# Questions and answers on a nanobody against immunity protein 22

The target is immunity protein 22 from Hymenobacter, numbered along the chain shown: MANYMQVNVAELSWEEVKEHIYTLDGSLPDTYVLDVNCDDWYMWVDFINTNYKVVFRYTNEQEHEKIDFAAVLECWNNVDAENWPLARIFVGDIQIRCFFLAEDIIDGDIDPREFKKPDDHLQLIHYLTSISKLLGKQVVVLSEGTRIEDNNRFNPEPLLTIQQGGIWTSEYWL

The starting binder is a nanobody, also numbered sequentially: EVQLVESGGGLVQAGGSLRLSCVASGITDNMDSMAWYRQPPGNERDWVATIVDQVIFYADSVKGRFTVSRDNAKNTLYLQMNSLEPEDTATYYCWDFDNKIWGQGTLVTVSS

Modelled complex:
Amino acid sequence: MANYMQVNVAELSWEEVKEHIYTLDGSLPDTYVLDVNCDDWYMWVDFINTNYKVVFRYTNEQEHEKIDFAAVLECWNNVDAENWPLARIFVGDIQIRCFFLAEDIIDGDIDPREFKKPDDHLQLIHYLTSISKLLGKQVVVLSEGTRIEDNNRFNPEPLLTIQQGGIWTSEYWL
Amino acid sequence: EVQLVESGGGLVQAGGSLRLSCVASGITDNMDSMAWYRQPPGNERDWVATIVDQVIFYADSVKGRFTVSRDNAKNTLYLQMNSLEPEDTATYYCWDFDNKIWGQGTLVTVSS
């Protein structure tokens, strides 16, 4: 079994971060907070609506400036594939899209093509760290198609892990 | 109503050192996510260093020469600049990620 060391992401140059974390291969990595409850969602929604520009919609014809969590709850209780919520969250010059995929996971994808300068990376780091502190939970960034196994083990290793004030990547990606 | 004020800039010879300060004032004590930027004369603002909680990121050009530290009791962010080069000449700004504000800047001039 391969044993991959964690690397403090701050030790990487921008060129290494761009090449290994924001790889331009057509895939969209996903940010996740796992094992969230309803209180976590209320805190997250309030935090996002207070601190970031948002474009929220659950139909193709209406956009809103704030996440309407009541609409999200209704969609989870009455599944309708044609009217599913989407939040685009603007974090500096990048955006994070939350699809509200499950009640126990706060999801968000990112687009490596938007990461053009160190500031873009640091804006994401600040966003993820803020969420981790807000909820007291780990935040991970996973390559597209990563399997989440028992005990929240990831295959392959996360691109980024935010936990307890630390910010890591895996040797696997380097 | 948070304000950031940089200080400590000045004229220094190449090889010298300076310590910059960024003092936050206002009701909020949140200095968890802060950065230093610099703007060389006639150029765009360049990123220098960022602190997020306990983790510190440096631009490649300043690694090993510059050190960021924070004194939460004084609401102050520091930038210790050693082995200064003429290319380090710039106005240095601090940035607060949470409050989304810039300081007014402090000028550093490094002579050859």
């Amino acid at each position: 079994m391969a044993n991959y060391m964690q690397v403090n992401v701050a030790e990487l140059s921008w060129e290494e971060v761009k090449e290994h974390i924001y790889t331009l291969d057509g895939s969209l990595p996903d940010t996740y907070v796992l094992d969230v409850n309803c209180d976590d969602w209320y805190m997250w929604v309030d935090f996002i609506n207070t601190n970031y520009k948002v474009v929220f919609r659950y139909t193709n014809e209406q956009e809103h400036e704030k996440i309407d969590f009541a609409a999200v709850l209704e969609c989870w209780n009455n599944v309708d594939a044609e009217n599913w919520p989407l939040a685009r969250i603007f974090v500096g010059d990048i955006q994070i899209r939350c699809f509200f995929l499950a009640e126990d996971i706060i999801d968000g994808d990112i687009d490596p093509r938007e990461f053009k300068k160190p500031d873009d990376h640091l804006q994401l780091i600040h966003y993820l760290t803020s969420i981790s502190k807000l909820l007291g939970k780990q935040v991970v960034v996973l390559s597209e198609g990563t399997r989440i196994e028992d005990n929240n083990r990831f295959n392959p290793e996360p691109l980024l892990t935010i936990q307890q004030g630390g910010i890591w990547t895996s040797e696997y990606w380097l | 109503e948070v304000q950031l004020v940089e200080s400590g800039g000045g004229l220094v010879q190449a090889g010298g050192s300076l310590r910059l300060s960024c003092v936050a004032s206002g009701i909020t004590d949140n200095m968890d996510s802060m950065a230093w930027y610099r703007q060389p004369p006639g150029n765009e603002r360049d990123w220098v260093a960022t602190i997020v909680d306990q983790v510190i990121f440096y631009a490649d050009s300043v690694k090993g020469r510059f050190t960021v530290s924070r004194d939460n009791a004084k609401n102050t962010l520091y930038l210790q600049m050693n082995s200064l080069e003429p290319e380090d000449t710039a106005t240095y700004y601090c940035w607060d990620f949470d409050n989304k504000i810039w300081g007014q800047g402090t000028l550093v001039t490094v002579s050859s």

Every structure and every binding outcome described here is a computed prediction; none has been measured in a laboratory.

## 1. Thr50Trp

Q: Position 50 lies in the nanobody's CDR2, where Thr50 packs against the target's Leu122. What happens when this small, polar residue becomes a large aromatic one, in the change Thr50Trp?

A: Predicted affinity increases, so the change is kept and the Trp50 design becomes the incumbent. In the model, Trp50 still packs on Leu122 and now also reaches the target's Ile125 and His126, while the binder's Val52 loses its packing on Thr129. The likely reason is size: a broad aromatic ring can cover more of this largely greasy patch than threonine can.

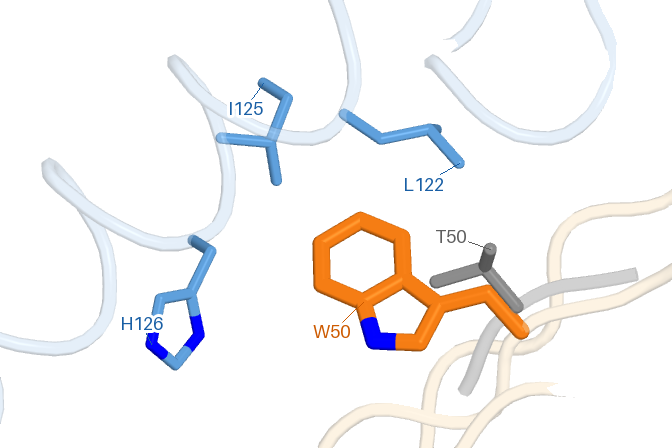
Close-up of Thr50Trp, with the old side chain in gray, the new one in orange and the target's Leu122, Ile125 and His126 in blue. These views use one predicted model apiece and draw its polar contacts as dashes; the text follows the consensus of the predictions, so the two can differ.

## 2. Trp50Leu + Phe57Val

Q: Two CDR2 residues now shrink together. Trp50 packs on the target's Leu122, Ile125 and His126; Phe57 packs on Val9, Ala10, Leu122 and Ile167. Can smaller greasy side chains do the same work?

A: The pair is predicted to destabilize the complex, and the incumbent stays. Leu50 keeps only Leu122, and Val57 has just a marginal contact with Ala10. Val52 and Val55 pick up some packing on the target, but Asp53 loses its salt bridge with the target's Lys133 and Tyr37 its packing on Asp119. Lost hydrophobic surface is a plausible cause, though the round cannot say which change matters more.

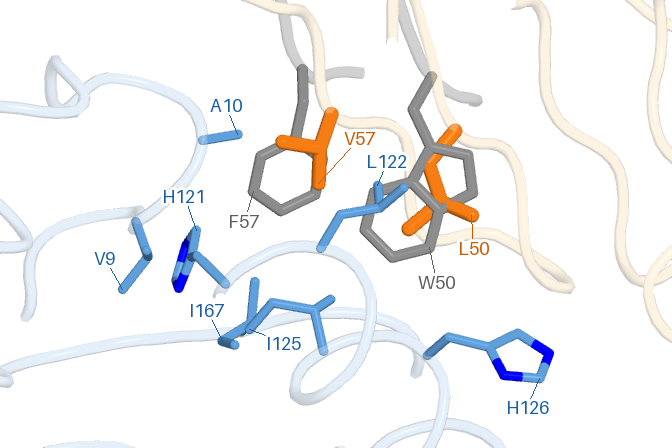
Close-up of Trp50Leu and Phe57Val, with the target's Val9, Ala10, His121, Leu122, Ile125, His126 and Ile167.

## 3. Val52Pro

Q: Val52, also in CDR2, makes only slight contact with the target's Thr129 and Ile167. Does it matter if it becomes proline?

A: It seems to, since predicted binding is reduced and the incumbent is retained. Pro52 has no steady contact with the target. Elsewhere, Asp53 loses its salt bridge with Lys133 and Phe57 its packing on Val9, while Phe97 gains packing on Gln123 and Asp98 a hydrogen bond to His126. Proline is rigid, so it may disturb the loop that holds its neighbors in place.

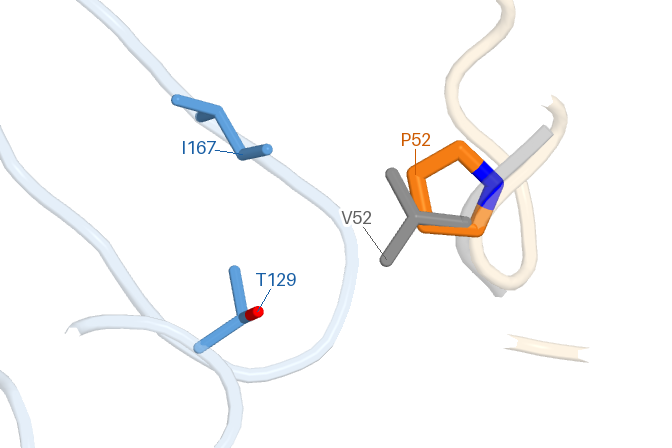
Close-up of Val52Pro, with the target's Thr129 and Ile167.

## 4. Val55Tyr + Lys100Arg

Q: Val55 in CDR2 packs on the target's Ile167, and Lys100 in CDR3 hydrogen-bonds to the backbone of Asn51. What if the first becomes a large aromatic and the second a different positive residue?

A: Predicted affinity decreases sharply, and the incumbent is unchanged. The model does not place either new side chain reliably, so there are no contacts to explain the drop. The bulk of tyrosine in place of valine is one suspect, but this round cannot separate the two changes.

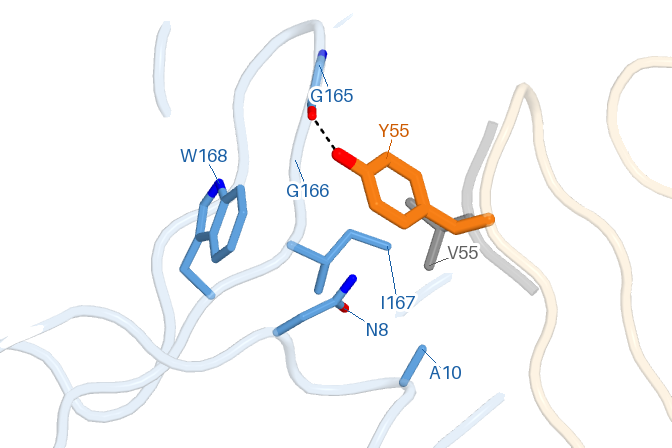
Close-up of Val55Tyr, with the target's Asn8, Ala10, Gly165, Gly166, Ile167 and Trp168.

## 5. Val55Tyr

Q: The same tyrosine is now tried alone, with Lys100 left as it was. Val55 still starts from its packing on the target's Ile167. How does the single change fare?

A: It is predicted to destabilize the complex strongly, and the incumbent holds. Tyr55 does find partners: it packs on the target's Gly165 and Gly166 and hydrogen-bonds to their backbone. Yet Phe57 loses its packing on Leu122, and Lys63, in the framework, loses its hydrogen bond to the backbone of Leu12. Tyrosine is probably too large here, gaining its own contacts at the expense of others.

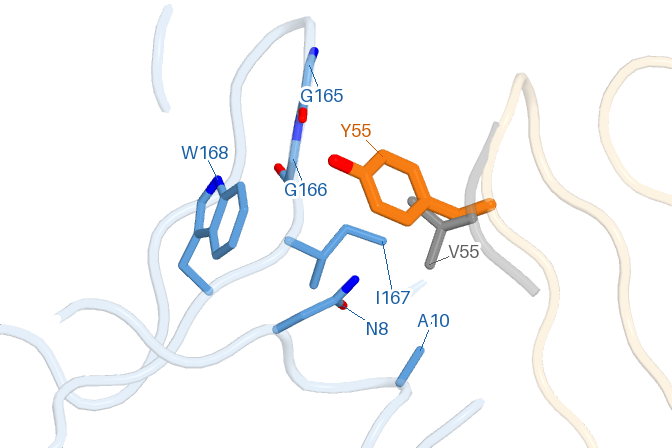
Close-up of Val55Tyr as a single change, with the target's Asn8, Ala10, Gly165, Gly166, Ile167 and Trp168.

## 6. Phe97Tyr

Q: Phe97, in CDR3, packs on the target's His126. Phe97Tyr keeps the aromatic ring and adds a hydroxyl. Is that a gain?

A: Predicted binding is reduced, so the incumbent remains. Tyr97 packs on His126 just as phenylalanine did, and the listed contacts do not account for the loss. One possibility is that the polar hydroxyl pays a cost for being buried without earning a new partner.

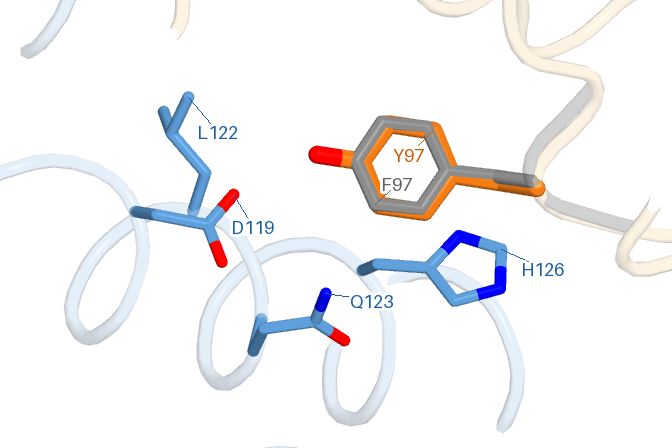
Close-up of Phe97Tyr, with the target's Asp119, Leu122, Gln123 and His126.

## 7. Phe57Asp

Q: Phe57 packs on the target's Val9, Ala10, Leu122 and Ile167. What does a small, negatively charged residue do in its place?

A: The complex is predicted to be strongly destabilized, and the incumbent is kept. Asp57 has no reliably modelled position. The chemistry offers a simple reading: a charged side chain is a poor match for a surface made of greasy residues.

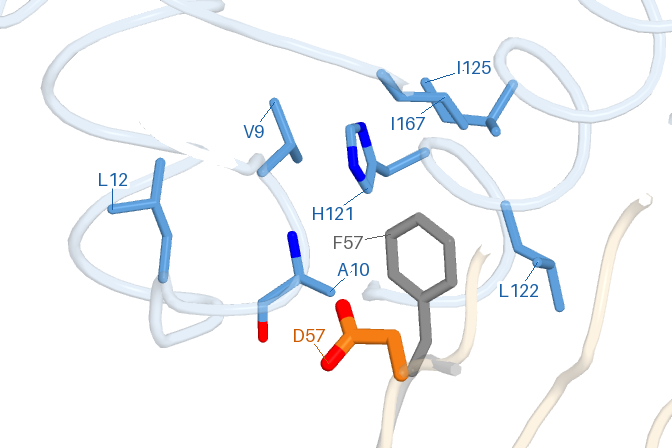
Close-up of Phe57Asp, with the target's Val9, Ala10, Leu12, His121, Leu122, Ile125 and Ile167.

## 8. Asp98Gln

Q: Asp98 in CDR3 only grazes the target's His126 and Ser130. Does a longer, neutral side chain, Asp98Gln, use the spot better?

A: The change is expected to reduce affinity, and the incumbent stands. Gln98 gains a hydrogen bond to the target's Asn51, and Val52 packs on Thr129, but the framework residue Asp60 loses its hydrogen bond to the backbone of Trp14. The new bond evidently does not make up for the rest; the added length, the lost charge or both may be at fault.

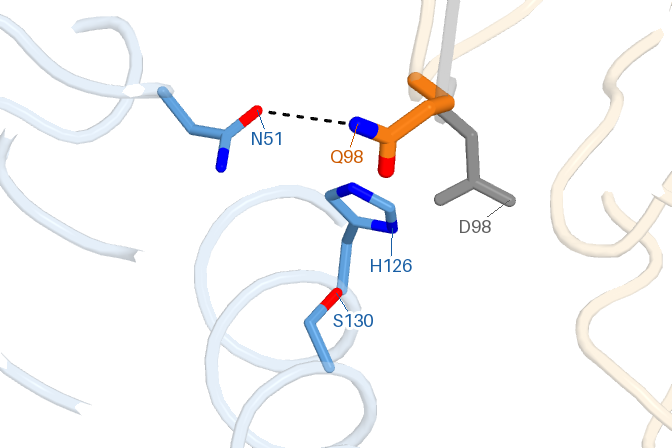
Close-up of Asp98Gln, with the target's Asn51, His126 and Ser130.

## 9. Phe57Met + Phe97Tyr

Q: Phe57 packs on the target's Val9, Ala10, Leu122 and Ile167, and Phe97 on His126. What if the first becomes flexible methionine while the second gains a hydroxyl?

A: Predicted affinity decreases sharply, leaving the incumbent in place. Met57 keeps Val9 and Ala10 but not Leu122 or Ile167. Tyr97 keeps His126 and adds a hydrogen bond to the target's Asp119. Phe97Tyr already looked unfavorable alone, so it may contribute, but the share due to Met57 is unknown.

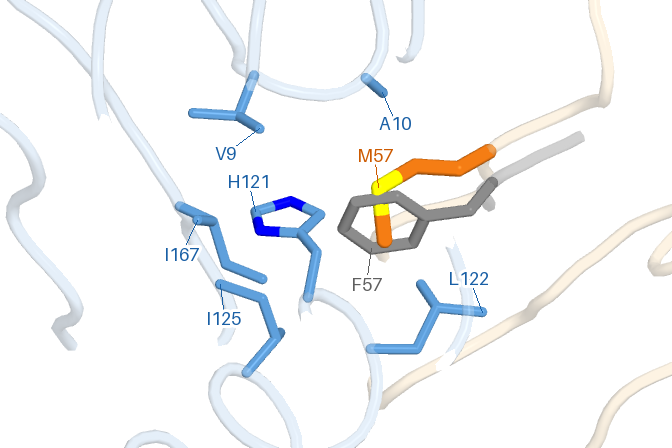
Close-up of Phe57Met, with the target's Val9, Ala10, His121, Leu122, Ile125 and Ile167.

## 10. Asp98Glu

Q: Asp98 slightly touches the target's His126 and Ser130. Asp98Glu keeps the negative charge and lengthens the side chain. Is charge all that matters here?

A: Apparently not: predicted binding is reduced, and the incumbent survives. Glu98 has only a faint contact with His126. Since glutamate and glutamine are both longer than aspartate and both fare worse, extra length may be part of the problem.

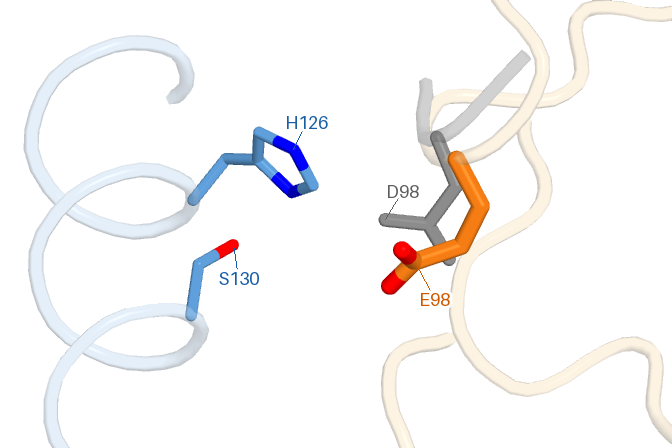
Close-up of Asp98Glu, with the target's His126 and Ser130.

## 11. Phe57Met + Lys100Arg

Q: Phe57 packs on the target's Val9, Ala10, Leu122 and Ile167, and Lys100 hydrogen-bonds to the backbone of Asn51. What happens when methionine and arginine replace them together?

A: This pair is predicted to stabilize the complex; both changes are carried forward, and the incumbent now has Trp50, Met57 and Arg100. Met57 packs only on Ala10, while Arg100 keeps the bond to the backbone of Asn51. Nearby, Tyr37 gains a hydrogen bond to the target's Gln123, Phe97 packs on Leu122, and Trp50 exchanges His126 for Ile167. These gains may outweigh the contacts Phe57 gave up, but the credit cannot be divided between the two changes.

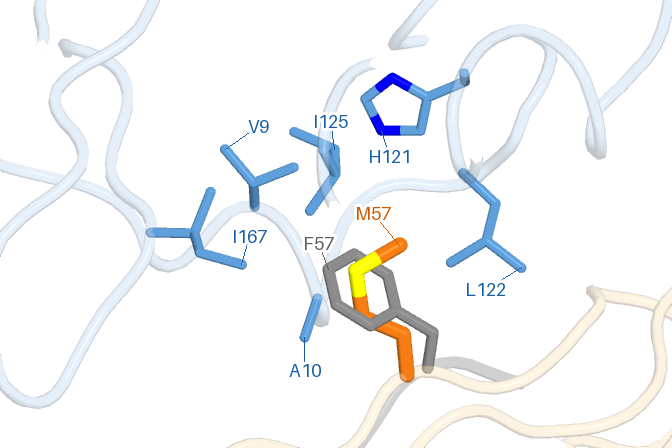
Close-up of Phe57Met, with the target's Val9, Ala10, His121, Leu122, Ile125 and Ile167.

## 12. Ser33Gly + Ile56Leu

Q: Ser33 in CDR1 hydrogen-bonds to the target's His126, while Ile56 in CDR2 merely brushes Ala10. What if serine loses its side chain and isoleucine becomes leucine?

A: Predicted affinity falls steeply, and the incumbent stays. Neither new residue is placed with confidence. Glycine has no side chain with which to replace serine's hydrogen bond, a likely part of the loss, though the effect of Ile56Leu is not isolated.

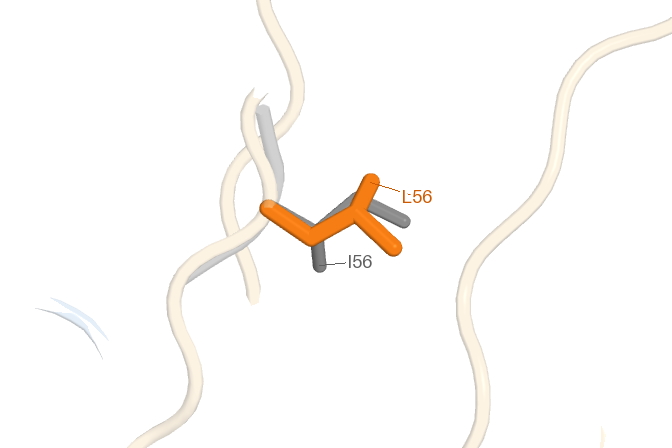
Close-up of Ile56Leu, with no target residue close enough to be drawn.

## 13. Val55Tyr

Q: Val55 packs on the target's Ile167 in the new incumbent too. Does tyrosine fare differently now that Met57 and Arg100 surround it?

A: No; the complex is again predicted to be strongly destabilized, and the incumbent is kept. Tyr55 has only weak contacts with Asn8, Gly165 and Ile167. Also gone are Tyr37's hydrogen bond to Gln123, Trp50's packing on Ile167 and Phe97's packing on Leu122. Excess size remains the simplest explanation.

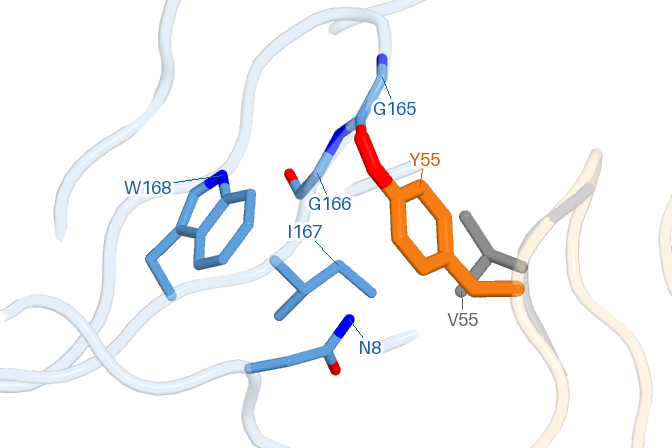
Close-up of Val55Tyr, with the target's Asn8, Gly165, Gly166, Ile167 and Trp168.

## 14. Val55Tyr + Phe97Tyr

Q: Val55 packs on the target's Ile167, and Phe97 on Leu122, Gln123 and His126. What if both become tyrosine?

A: The double change is expected to reduce affinity greatly, so the incumbent is untouched. Neither tyrosine settles into a trustworthy position, and no contacts are available to explain the result. Added bulk at 55 and added polarity at 97 could both play a part.

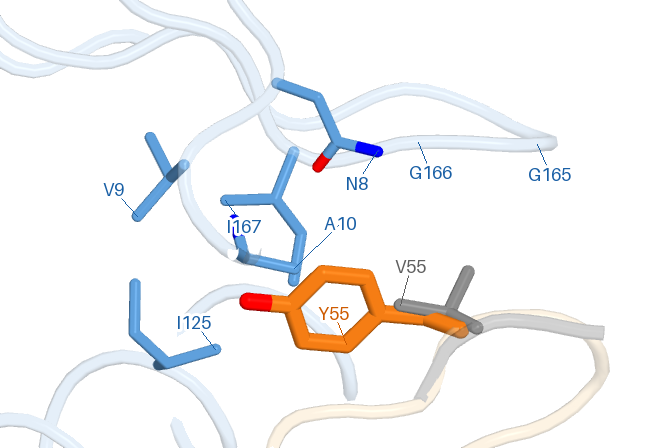
Close-up of Val55Tyr, the variant laid onto the earlier design's pose, with the target's Asn8, Val9, Ala10, Ile125, Gly165, Gly166 and Ile167.

## 15. Phe97Tyr

Q: With Val55 restored, Phe97 again packs on the target's Leu122, Gln123 and His126. What does the extra hydroxyl do by itself in this incumbent?

A: Predicted binding is strongly reduced, and the incumbent persists. Tyr97 gains a hydrogen bond to Asp119 but no longer packs on Leu122. Tyr37 loses its bond to Gln123, Trp50 trades Ile167 for His126, and Asp60 loses its bond to the backbone of Trp14. The hydroxyl's polarity seems ill suited to this spot, even when it finds a partner.

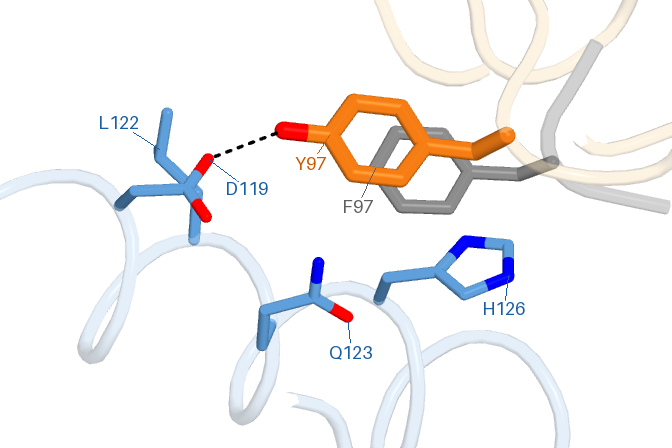
Close-up of Phe97Tyr, with the target's Asp119, Leu122, Gln123 and His126.

## 16. Val52Ile

Q: Val52 lightly touches the target's Thr129 and Lys133. Could a slightly larger greasy residue, Val52Ile, fill the space better?

A: Predicted affinity decreases markedly, and the incumbent is retained. Ile52 does pack on His126 and Thr129, Val55 gains Gly166, and Met57 gains Leu122. In exchange, Ser33 loses its hydrogen bond to His126, and Tyr37 loses both its packing on Asp119 and its bond to Gln123. Even a small increase in size may disturb this neighborhood.

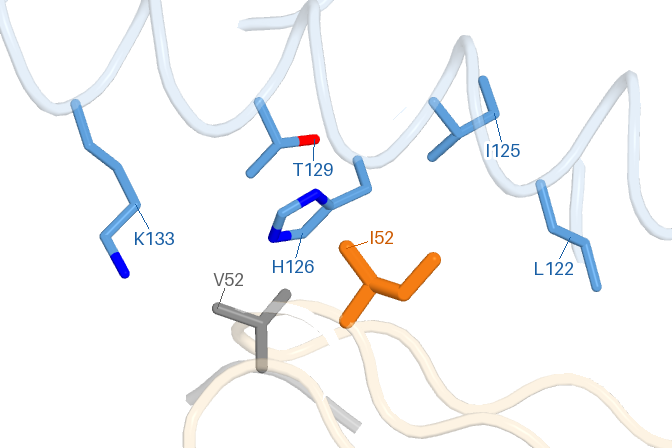
Close-up of Val52Ile, with the target's Leu122, Ile125, His126, Thr129 and Lys133.

## 17. Trp50Thr

Q: Trp50 packs on the target's Leu122, Ile125 and Ile167. What happens if the original threonine returns while Met57 and Arg100 stay?

A: The complex is predicted to be strongly destabilized, and the incumbent stays. The binder shifts on the target: Thr50 packs on Leu122 and hydrogen-bonds to Asp119, while Ser33 loses His126 and Tyr37 loses its contacts with Asp119 and Gln123. Threonine is too small to replace the tryptophan's broad greasy contact, which probably helps hold the pose.

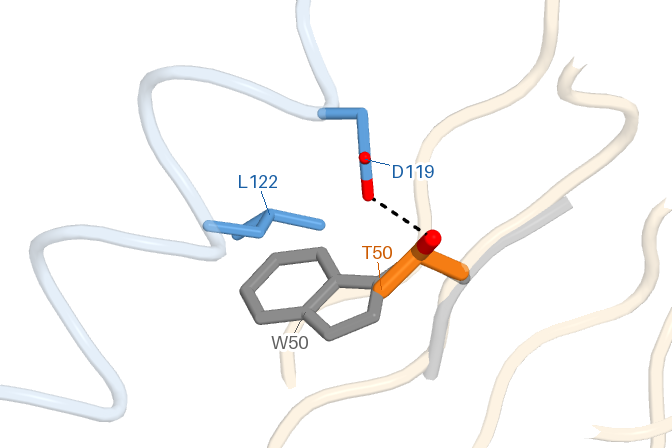
Close-up of Trp50Thr, the old binder laid onto the new pose, with the target's Asp119 and Leu122.

## The final design

Q: Which design stands at the end?

A: It is the incumbent from round 11, which differs from the start by Thr50Trp, Phe57Met and Lys100Arg. Its predicted affinity is far better than the starting design's, and its modelled interface is moderately confident.

The final binder: EVQLVESGGGLVQAGGSLRLSCVASGITDNMDSMAWYRQPPGNERDWVAWIVDQVIMYADSVKGRFTVSRDNAKNTLYLQMNSLEPEDTATYYCWDFDNRIWGQGTLVTVSS

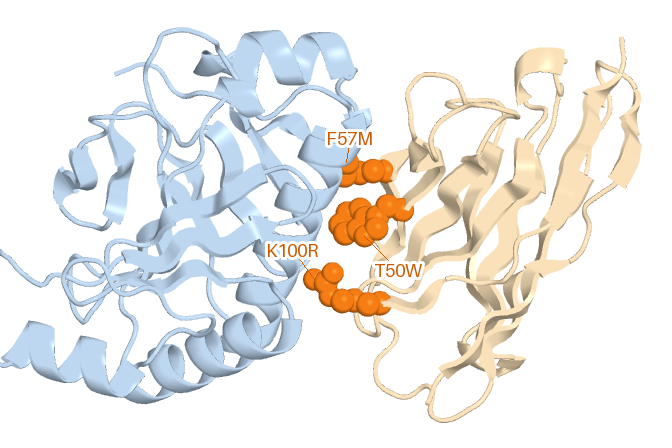
The whole final complex, with the target in pale blue, the binder in pale orange and the side chains that differ from the start as orange spheres.

## What this target wants from a binder

Q: Which positions carry the interface, and what does each need?

A: The predictions favor a broad aromatic at 50, against the target's Leu122, Ile125 and Ile167. They favor phenylalanine over tyrosine at 97, and valine at both 52 and 55. Position 57 faces greasy residues and does badly with a charge; methionine is accepted there alongside Arg100, but its own effect is untested. At 100, a positive side chain keeps the bond to Asn51's backbone. Aspartate at 98 is preferred to its longer relatives. Ser33's bond to His126 and the salt bridges from Asp32 and Asp53 to Lys133 look worth keeping, though no round tests them singly.

Q: What should be avoided?

A: The predictions advise against tyrosine at 55 or 97, proline or isoleucine at 52, and shrinking Trp50. They also caution against judging a change by its new contacts alone: several variants gain a hydrogen bond or packing and still score as weaker predicted binders, often as contacts elsewhere disappear.